# A nanobody against a Pyrobaculum cyclophilin-like domain

A tryptophan on a beta strand, with its broad indole ring, is our landmark on today's target, the cyclophilin TM1367-like domain-containing protein from Pyrobaculum.

Here is the target: MEFSLAVVDVTNDMPNVIKLKGDVEATIELPLEKLGVVFSVGDRLKLVLQKEKDQDLNKYKVYAWGIVYYVGNGMTRISIGGLQLDIMKELPLKAGEKIYVGIL

And here is our starting nanobody: EVQLVESGGGVVQPGRSLRLSCAASGFTLSDSVMHWVRQAPGKGLEWIGNIGSDGRTLYNPSLKSLVTISRDDSTNTLYLQMNSLRAEDTAIYYCARQPDPFQVSDDDGKLYWGKGTLVTVSS

Predicted structure:
């Protein structure tokens, strides 16, 4: 699954929270300083969700894995090591399922 | 070596509370993200919640009012507090360790599971 999104807000509080709009609305918490990455309002990106690890990780700006913990009420919620990814769409995923998360 | 041992399960009456323990050895709990997951008879796995290395908790929204995850770093023990137990809470409860999710390699992406502890809610 891929979503073409634009960054519409970035908070610099702990955790860093990035709001995204485009194909869906999404919010992702990331440890930007630890990852050595920068996101700015207006940046365009692709959010990639895959059930299997990608073979070529070098193309990703961010690559991680998490656990789907909720699908319902028009949303999908994923925990990335305690950091939250919310997608405002019910994806064909199940709670308890491992998911790889990439940002291009 | 890395081990996770759950305890505190057993038979409990509906409406009661129960605290489960997960004793960890071979690693420091506060260096990992720790999860609680359960499996009811004949059902798939259900994620309960996690606690991050910073102590932040996230919960399955359908269980959020019923459960609390905590950690005692002095004893390297993870806890799951469950309140107002119901028959549908009957399950095997597992604690699980998640390695750094941003270190993706051949060995990363796996949860490391305990053996589980059975909770039966019955009168």
């Amino acid at each position: 699954m891929e979503f073409s999104l634009a960054v519409v807000d970035v908070t610099n509080d702990m955790p860093n929270v990035i709001k995204l709009k485009g194909d869906v609305e999404a919010t992702i918490e990331l440890p930007l300083e630890k990852l050595g990455v920068v996101f700015s309002v207006g940046d365009r990106l692709k959010l990639v969700l895959q059930k299997e690890k990608d073979q070529d990780l070098n193309k990703y700006k961010v690559y991680a894995w998490g656990i789907v913990y909720y699908v319902g009420n028009g949303m999908t919620r994923i925990s990335i090591g305690g950091l939250q990814l919310d997608i405002m769409k019910e994806l064909p995923l199940k709670a308890g399922e491992k998911i790889y998360v990439g940002i291009l | 070596e890395v081990q996770l041992v759950e305890s505190g399960g057993g038979v409990v009456q509906p409406g009661r509370s129960l605290r489960l323990s997960c004793a960890a050895s071979g690693f420091t709990l506060s260096d990992s993200v720790m999860h609680w997951v359960r499996q009811a008879p004949g059902k798939g796995l259900e994620w309960i919640g996690n606690i991050g290395s910073d102590g932040r908790t996230l919960y399955n929204p359908s269980l959020k009012s019923l459960v609390t995850i905590s950690r005692d770093d002095s004893t390297n023990t993870l806890y799951l507090q469950m309140n107002s137990l119901r028959a549908e809470d009957t399950a095997i409860y597992y604690c699980a360790r998640q390695p750094d999710p941003f270190q993706v390699s051949d060995d990363d992406g796996k949860l490391y599971w305990g053996k589980g502890t059975l909770v039966t809610v019955s009168s």

That tryptophan is the target's Trp65. Numbering runs sequentially along each chain, with no antibody scheme. Every structure and binding effect I describe is computed rather than measured. Each variant is built on, and compared with, the best nanobody so far, which I call the working design.

## The binder's CDR3 loop

For binding to the target, P101Y/F102L/G109L is predicted to be harmful. It replaces a rigid proline, an aromatic ring and a flexible glycine in CDR3. Neither the start nor the variant can be placed reliably on the target, so contacts offer no explanation.

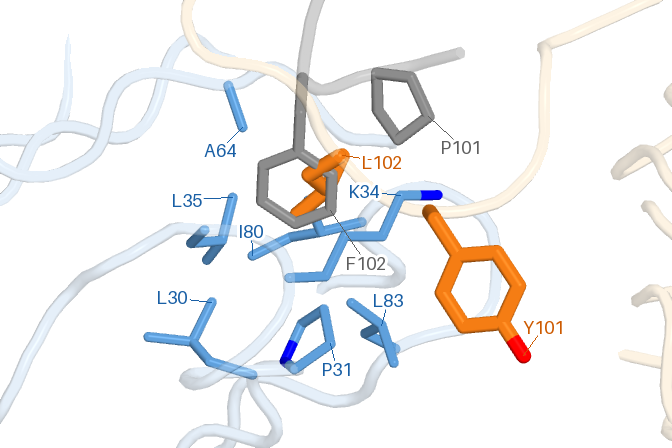
P101Y and F102L near the target's Pro31, Leu35 and Ile80, with old side chains gray, new ones orange and target residues blue. Each close-up shows one of several predicted models, with close polar atoms joined by dashes; only those that persist from model to model count as bonds in the text.

The P99N/D100G variant's predicted affinity decreases. Trading a proline away and adding a glycine may loosen CDR3, but again we have no dependable complex to inspect.

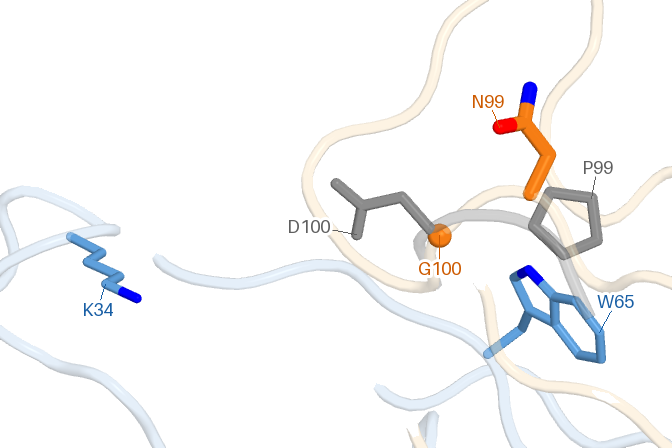
P99N and D100G beside the target's Lys34 and Trp65.

Now a note on P101Q/K110E: computed binding goes down. CDR3 loses a proline and has one charge reversed. Its placement remains uncertain, and we stay with the starting sequence.

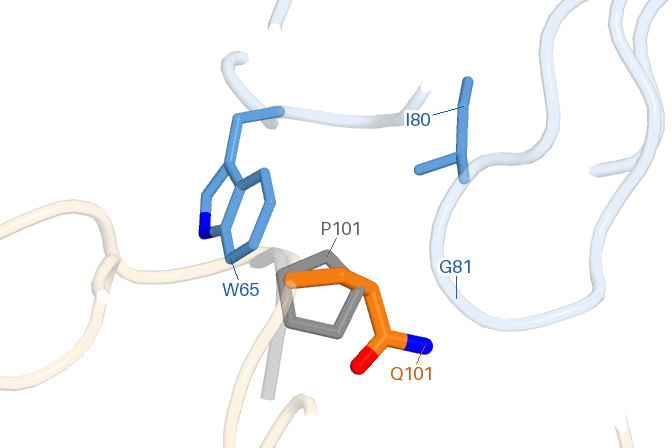
P101Q with the target's Trp65, Ile80 and Gly81.

As for Q103R/G109V/K110R, predicted binding improves, and this becomes the working design. A well-defined complex now appears. The binder's Val109 rests against the target's Trp65, Lys98 and Tyr100, and its backbone hydrogen-bonds to that lysine. Both new arginines only graze Trp65. Valine plausibly offers these rings a nonpolar surface that glycine lacks, although the three substitutions share the credit.

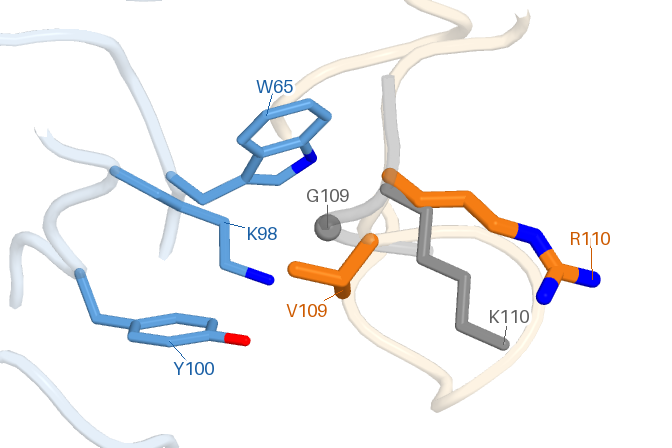
G109V and K110R alongside the target's Trp65, Lys98 and Tyr100.

## The target's strands and Lys53 loop

When H35L/N50T/D106E enters the working design, modelled binding weakens. Beforehand, His35 in CDR1 brushes the target's Ile67, Asn50 in CDR2 hydrogen-bonds to its Ser79, and Asp106 in CDR3 forms a salt bridge with its Lys53. The variant has no reliable placement. Polar contacts depend on reach, so altered side-chain lengths may contribute.

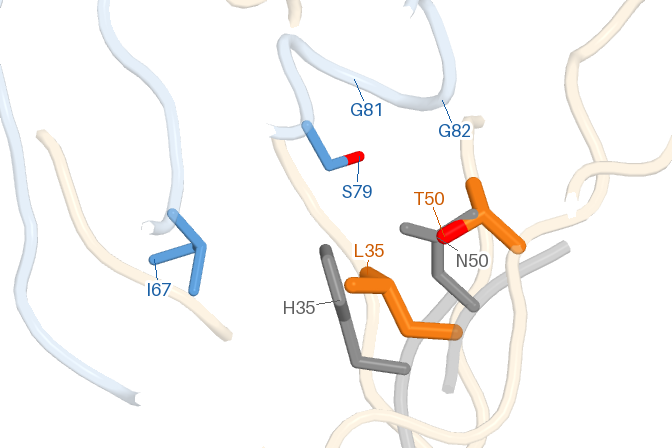
H35L and N50T near the target's Ile67, Ser79 and Gly81.

For binding, P101F/V109Y is predicted to be very harmful. The binder's Pro101 nestles against the target's Ile80 and Gly81 and shares a backbone-to-backbone hydrogen bond with Trp65, which the binder's Val109 also touches. With aromatic rings at both positions, the complex loses definition, perhaps through crowding.

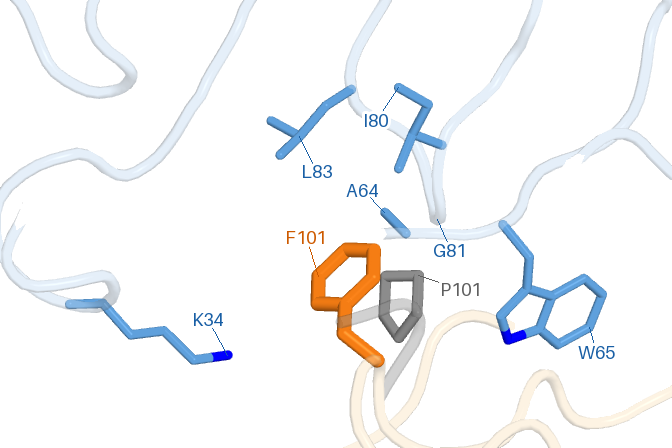
P101F, overlaid on the earlier design's pose, among the target's Trp65, Ile80 and Gly81.

The H35I/D106Q variant's expected affinity is roughly maintained. The binder's Ile35 skims the target's Ile67 as histidine does, while Gln106 gives up the salt bridge. Elsewhere, the binder's Gln98 gains a hydrogen bond to the target's Gly81 backbone, and its Val104 meets the target's Lys53. Either the bridge matters little or these gains offset it. We keep neither substitution.

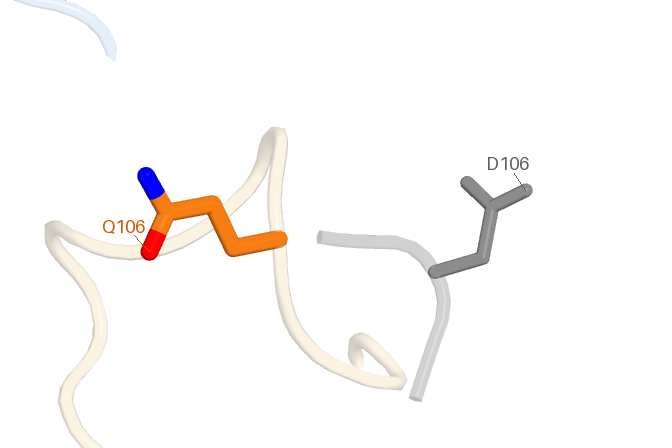
D106Q, with the old binder overlaid on the new pose and no target residue close enough to draw.

A note on L58V/P101V/V104Y: predicted binding goes down sharply. In the working design, Leu58 of CDR2 lies against the target's Tyr69, Gly82 and Gln84. Val104 of CDR3 touches the target's Tyr63 and Ala64, with a backbone hydrogen bond to Lys53. Shortening one, enlarging the other and replacing the proline leaves no trustworthy complex, and we cannot apportion the blame.

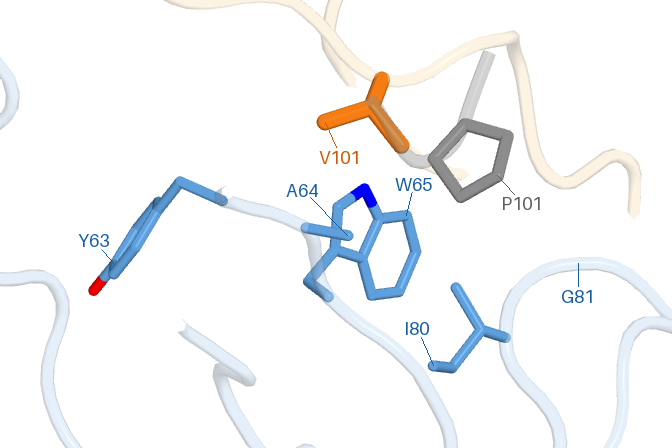
P101V, overlaid on the earlier design's pose, near the target's Trp65, Ile80 and Gly81.

On the matter of D108W/R110Y, modelled binding suffers badly. The binder's Asp108 and Arg110 have only glancing contact with the target's Trp65, yet replacing these charges with aromatics leaves the binding arrangement unresolved. Such light contacts do not explain so large a loss.

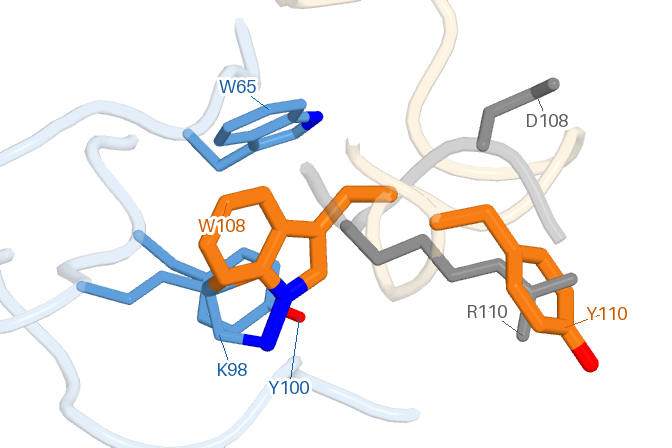
D108W and R110Y beside the target's Trp65, Lys98 and Tyr100.

## The target's glycine pair

When V33A/D107E is introduced, predicted binding improves greatly, and we carry both substitutions forward. Ala33 in CDR1 sits against the target's Gly81, as valine does, and neither acid at binder position 107 holds a lasting contact. The binder's Leu58 picks up the target's Ser79, while its Leu111 leaves the target's Ile67. Glycine leaves backbone exposed, so a smaller partner might settle closer, but the contacts alone hardly account for this gain.

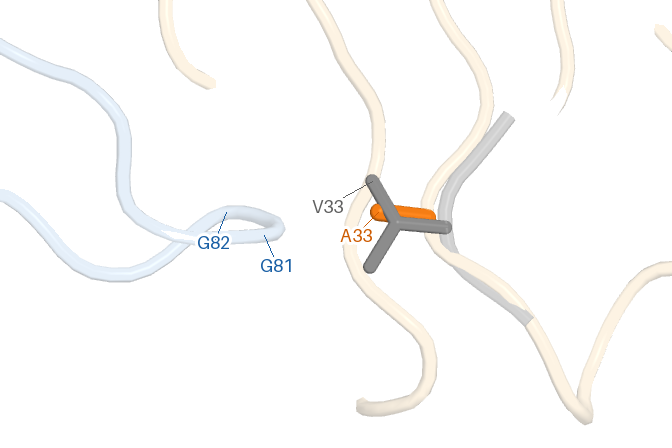
V33A facing the target's Gly81 and Gly82.

For binding, A33L/R103N is computed to be very harmful. It replaces the alanine against the target's Gly81 and an arginine at the fringe of its Trp65, and the nanobody no longer docks convincingly. That fits limited room at position 33, though the lost charge may matter too.

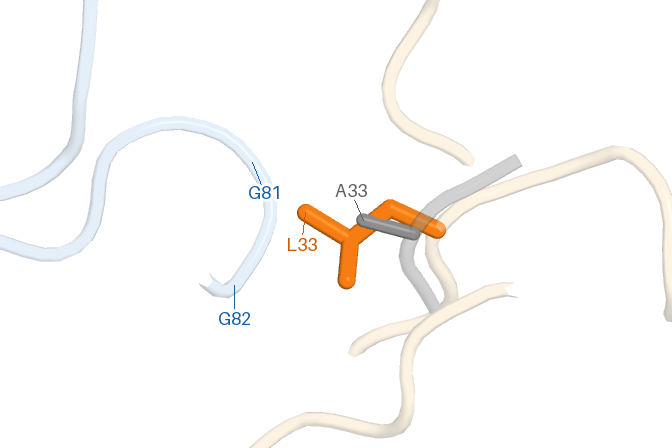
A33L facing the target's Gly81 and Gly82.

The G52H/V104Y variant's predicted affinity decreases steeply. Where Gly52 in CDR2 just reaches the glycine pair, histidine presses on the target's Gly82 and Leu83. The binder's Tyr104 reaches the target's Leu57 and hydrogen-bonds to its Tyr63 backbone, but stops packing against Lys53 and Ala64. The binder's Leu58 and Phe102 also lose contacts, so the added bulk may displace other parts of the interface.

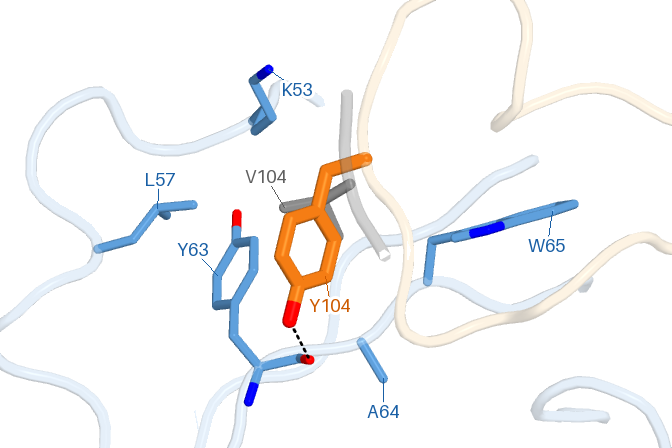
V104Y among the target's Lys53, Leu57, Tyr63 and Ala64.

## Around the target's Glu29 and Tyr63

Next, R56D/D106E/R110Y: computed binding goes far down. Two salt bridges disappear, from CDR2's Arg56 to the target's Glu29 and from CDR3's Asp106 to the target's Lys53. The binder's Tyr110 stays peripheral. Since losing the Lys53 bridge is tolerated in H35I/D106Q, I suspect the charge reversal near Glu29.

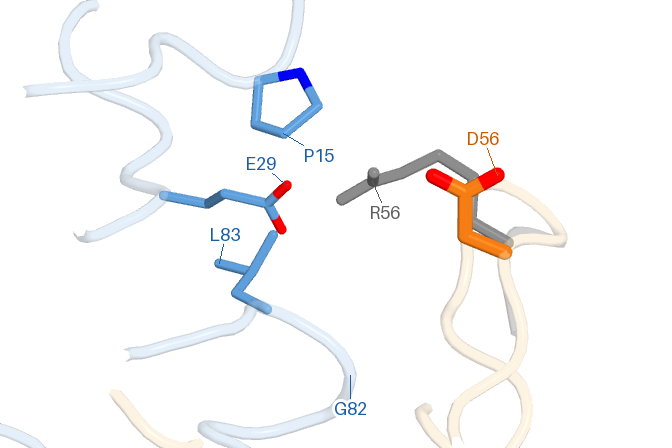
R56D near the target's Pro15 and Glu29.

As for L58R/V104L, predicted binding improves, and the working design takes both. The binder's Arg58 keeps leucine's contact with the target's Gln84 and trades those with Ser79 and Gly82 for a second salt bridge to Glu29. The binder's Leu104 preserves the backbone hydrogen bond and the packing against the target's Tyr63 and Ala64.

Further away, the binder's Trp47, Tyr59 and Asn60 gain contacts, while its Asn50, Asp100 and Phe102 each lose one. Better charge pairing is an attractive explanation, but the leucine and this wider adjustment may contribute.

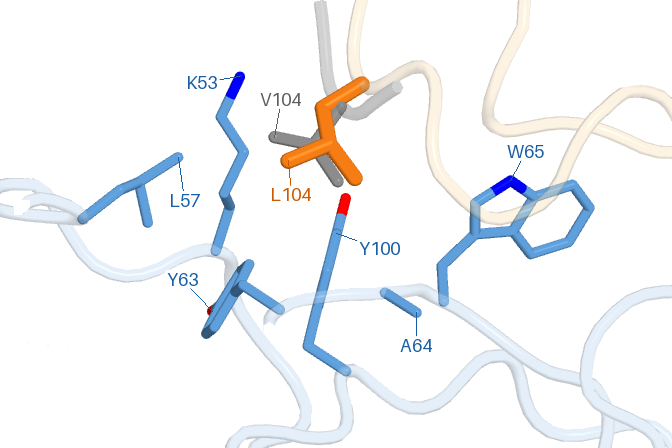
V104L among the target's Lys53, Tyr63 and Ala64.

When R56Y/Q98H/L111I goes into the working design, modelled binding is greatly weakened. Tyrosine at binder position 56 loses arginine's hold on the target's Pro15 and Glu29. The binder's Gln98 hydrogen-bonds to the target backbone at Ser79 and Gly81, whereas histidine keeps only the latter bond. Extra packing, including the binder's Ile111 against the target's Trp65, apparently cannot compensate.

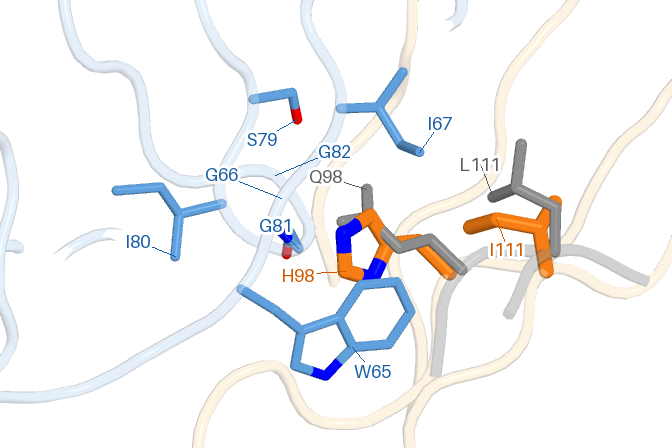
Q98H and L111I with the target's Trp65, Ile67, Ser79 and Gly81.

For binding, L104W/L111I is predicted to be very harmful. The binder's Trp104 reaches the target's Leu57 but gives up Ala64 and the backbone hydrogen bond to Lys53, suggesting that the ring is too large. However, the binder's Ile111, again touching the target's Trp65 and Ile67, could also be responsible.

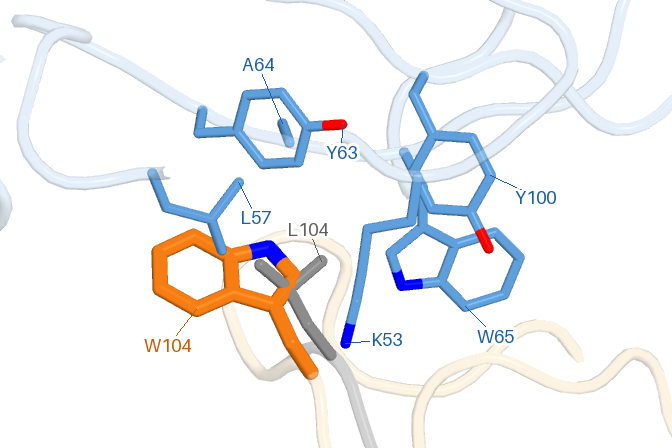
L104W among the target's Lys53, Leu57, Tyr63 and Ala64.

The D54S/R58L/L104V variant's expected affinity decreases markedly. It restores two earlier residues and removes the faint contact between CDR2's Asp54 and the target's Pro15. Several older contacts return, but the second Glu29 bridge goes, as do contacts made by the binder's Trp47, Arg56 and Tyr59. This supports the Arg58 and Leu104 combination, though the serine prevents a clean comparison.

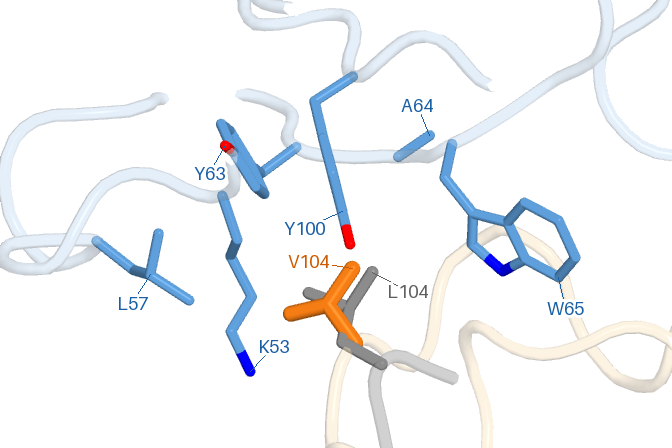
L104V among the target's Lys53, Tyr63 and Ala64.

## The whole interface

The best design carries V33A/L58R/Q103R/V104L/D107E/G109V/K110R. It is predicted to bind far better than the start, with a confidently modelled interface.

Its sequence is: EVQLVESGGGVVQPGRSLRLSCAASGFTLSDSAMHWVRQAPGKGLEWIGNIGSDGRTRYNPSLKSLVTISRDDSTNTLYLQMNSLRAEDTAIYYCARQPDPFRLSDEDVRLYWGKGTLVTVSS

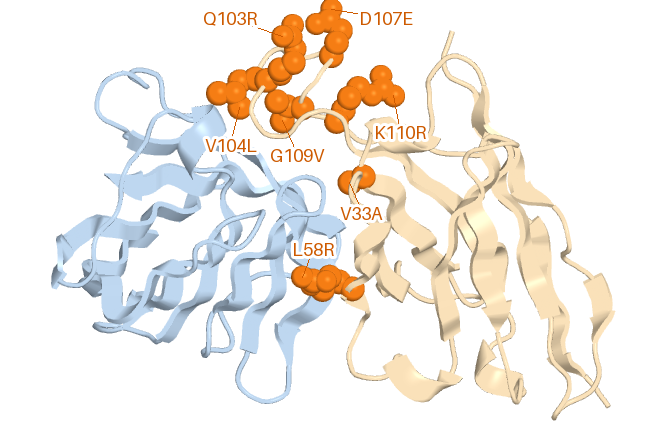
The final complex, with the target pale blue, the binder pale orange and side chains that differ from the start as orange spheres.

So what does this target want? Every variant combines substitutions, so preferences at single positions remain inferences. The predictions favor a CDR3 gathered around the target's Trp65: Gln98 for hydrogen bonds to the target backbone, Pro99 and Pro101 for close packing, and a compact, nonpolar Val109. Alongside these, the binder's Phe102 covers the target's Pro31, Leu35, Ala64 and Leu83, a medium aliphatic residue at 104 meets its Tyr63 and Ala64, and leucine at 111 meets its Ile67.

Beyond CDR3, they favor a small residue at 33 opposite the target's Gly81, and arginines at 56 and 58 for its Glu29. The framework's Trp47, Asn60 and Pro61 extend the interface over the target's Tyr69 and Tyr70. The predictions argue against removing those arginines or Pro101, adding bulk at binder positions 33 or 52, and placing aromatics at 104 or 108 through 110.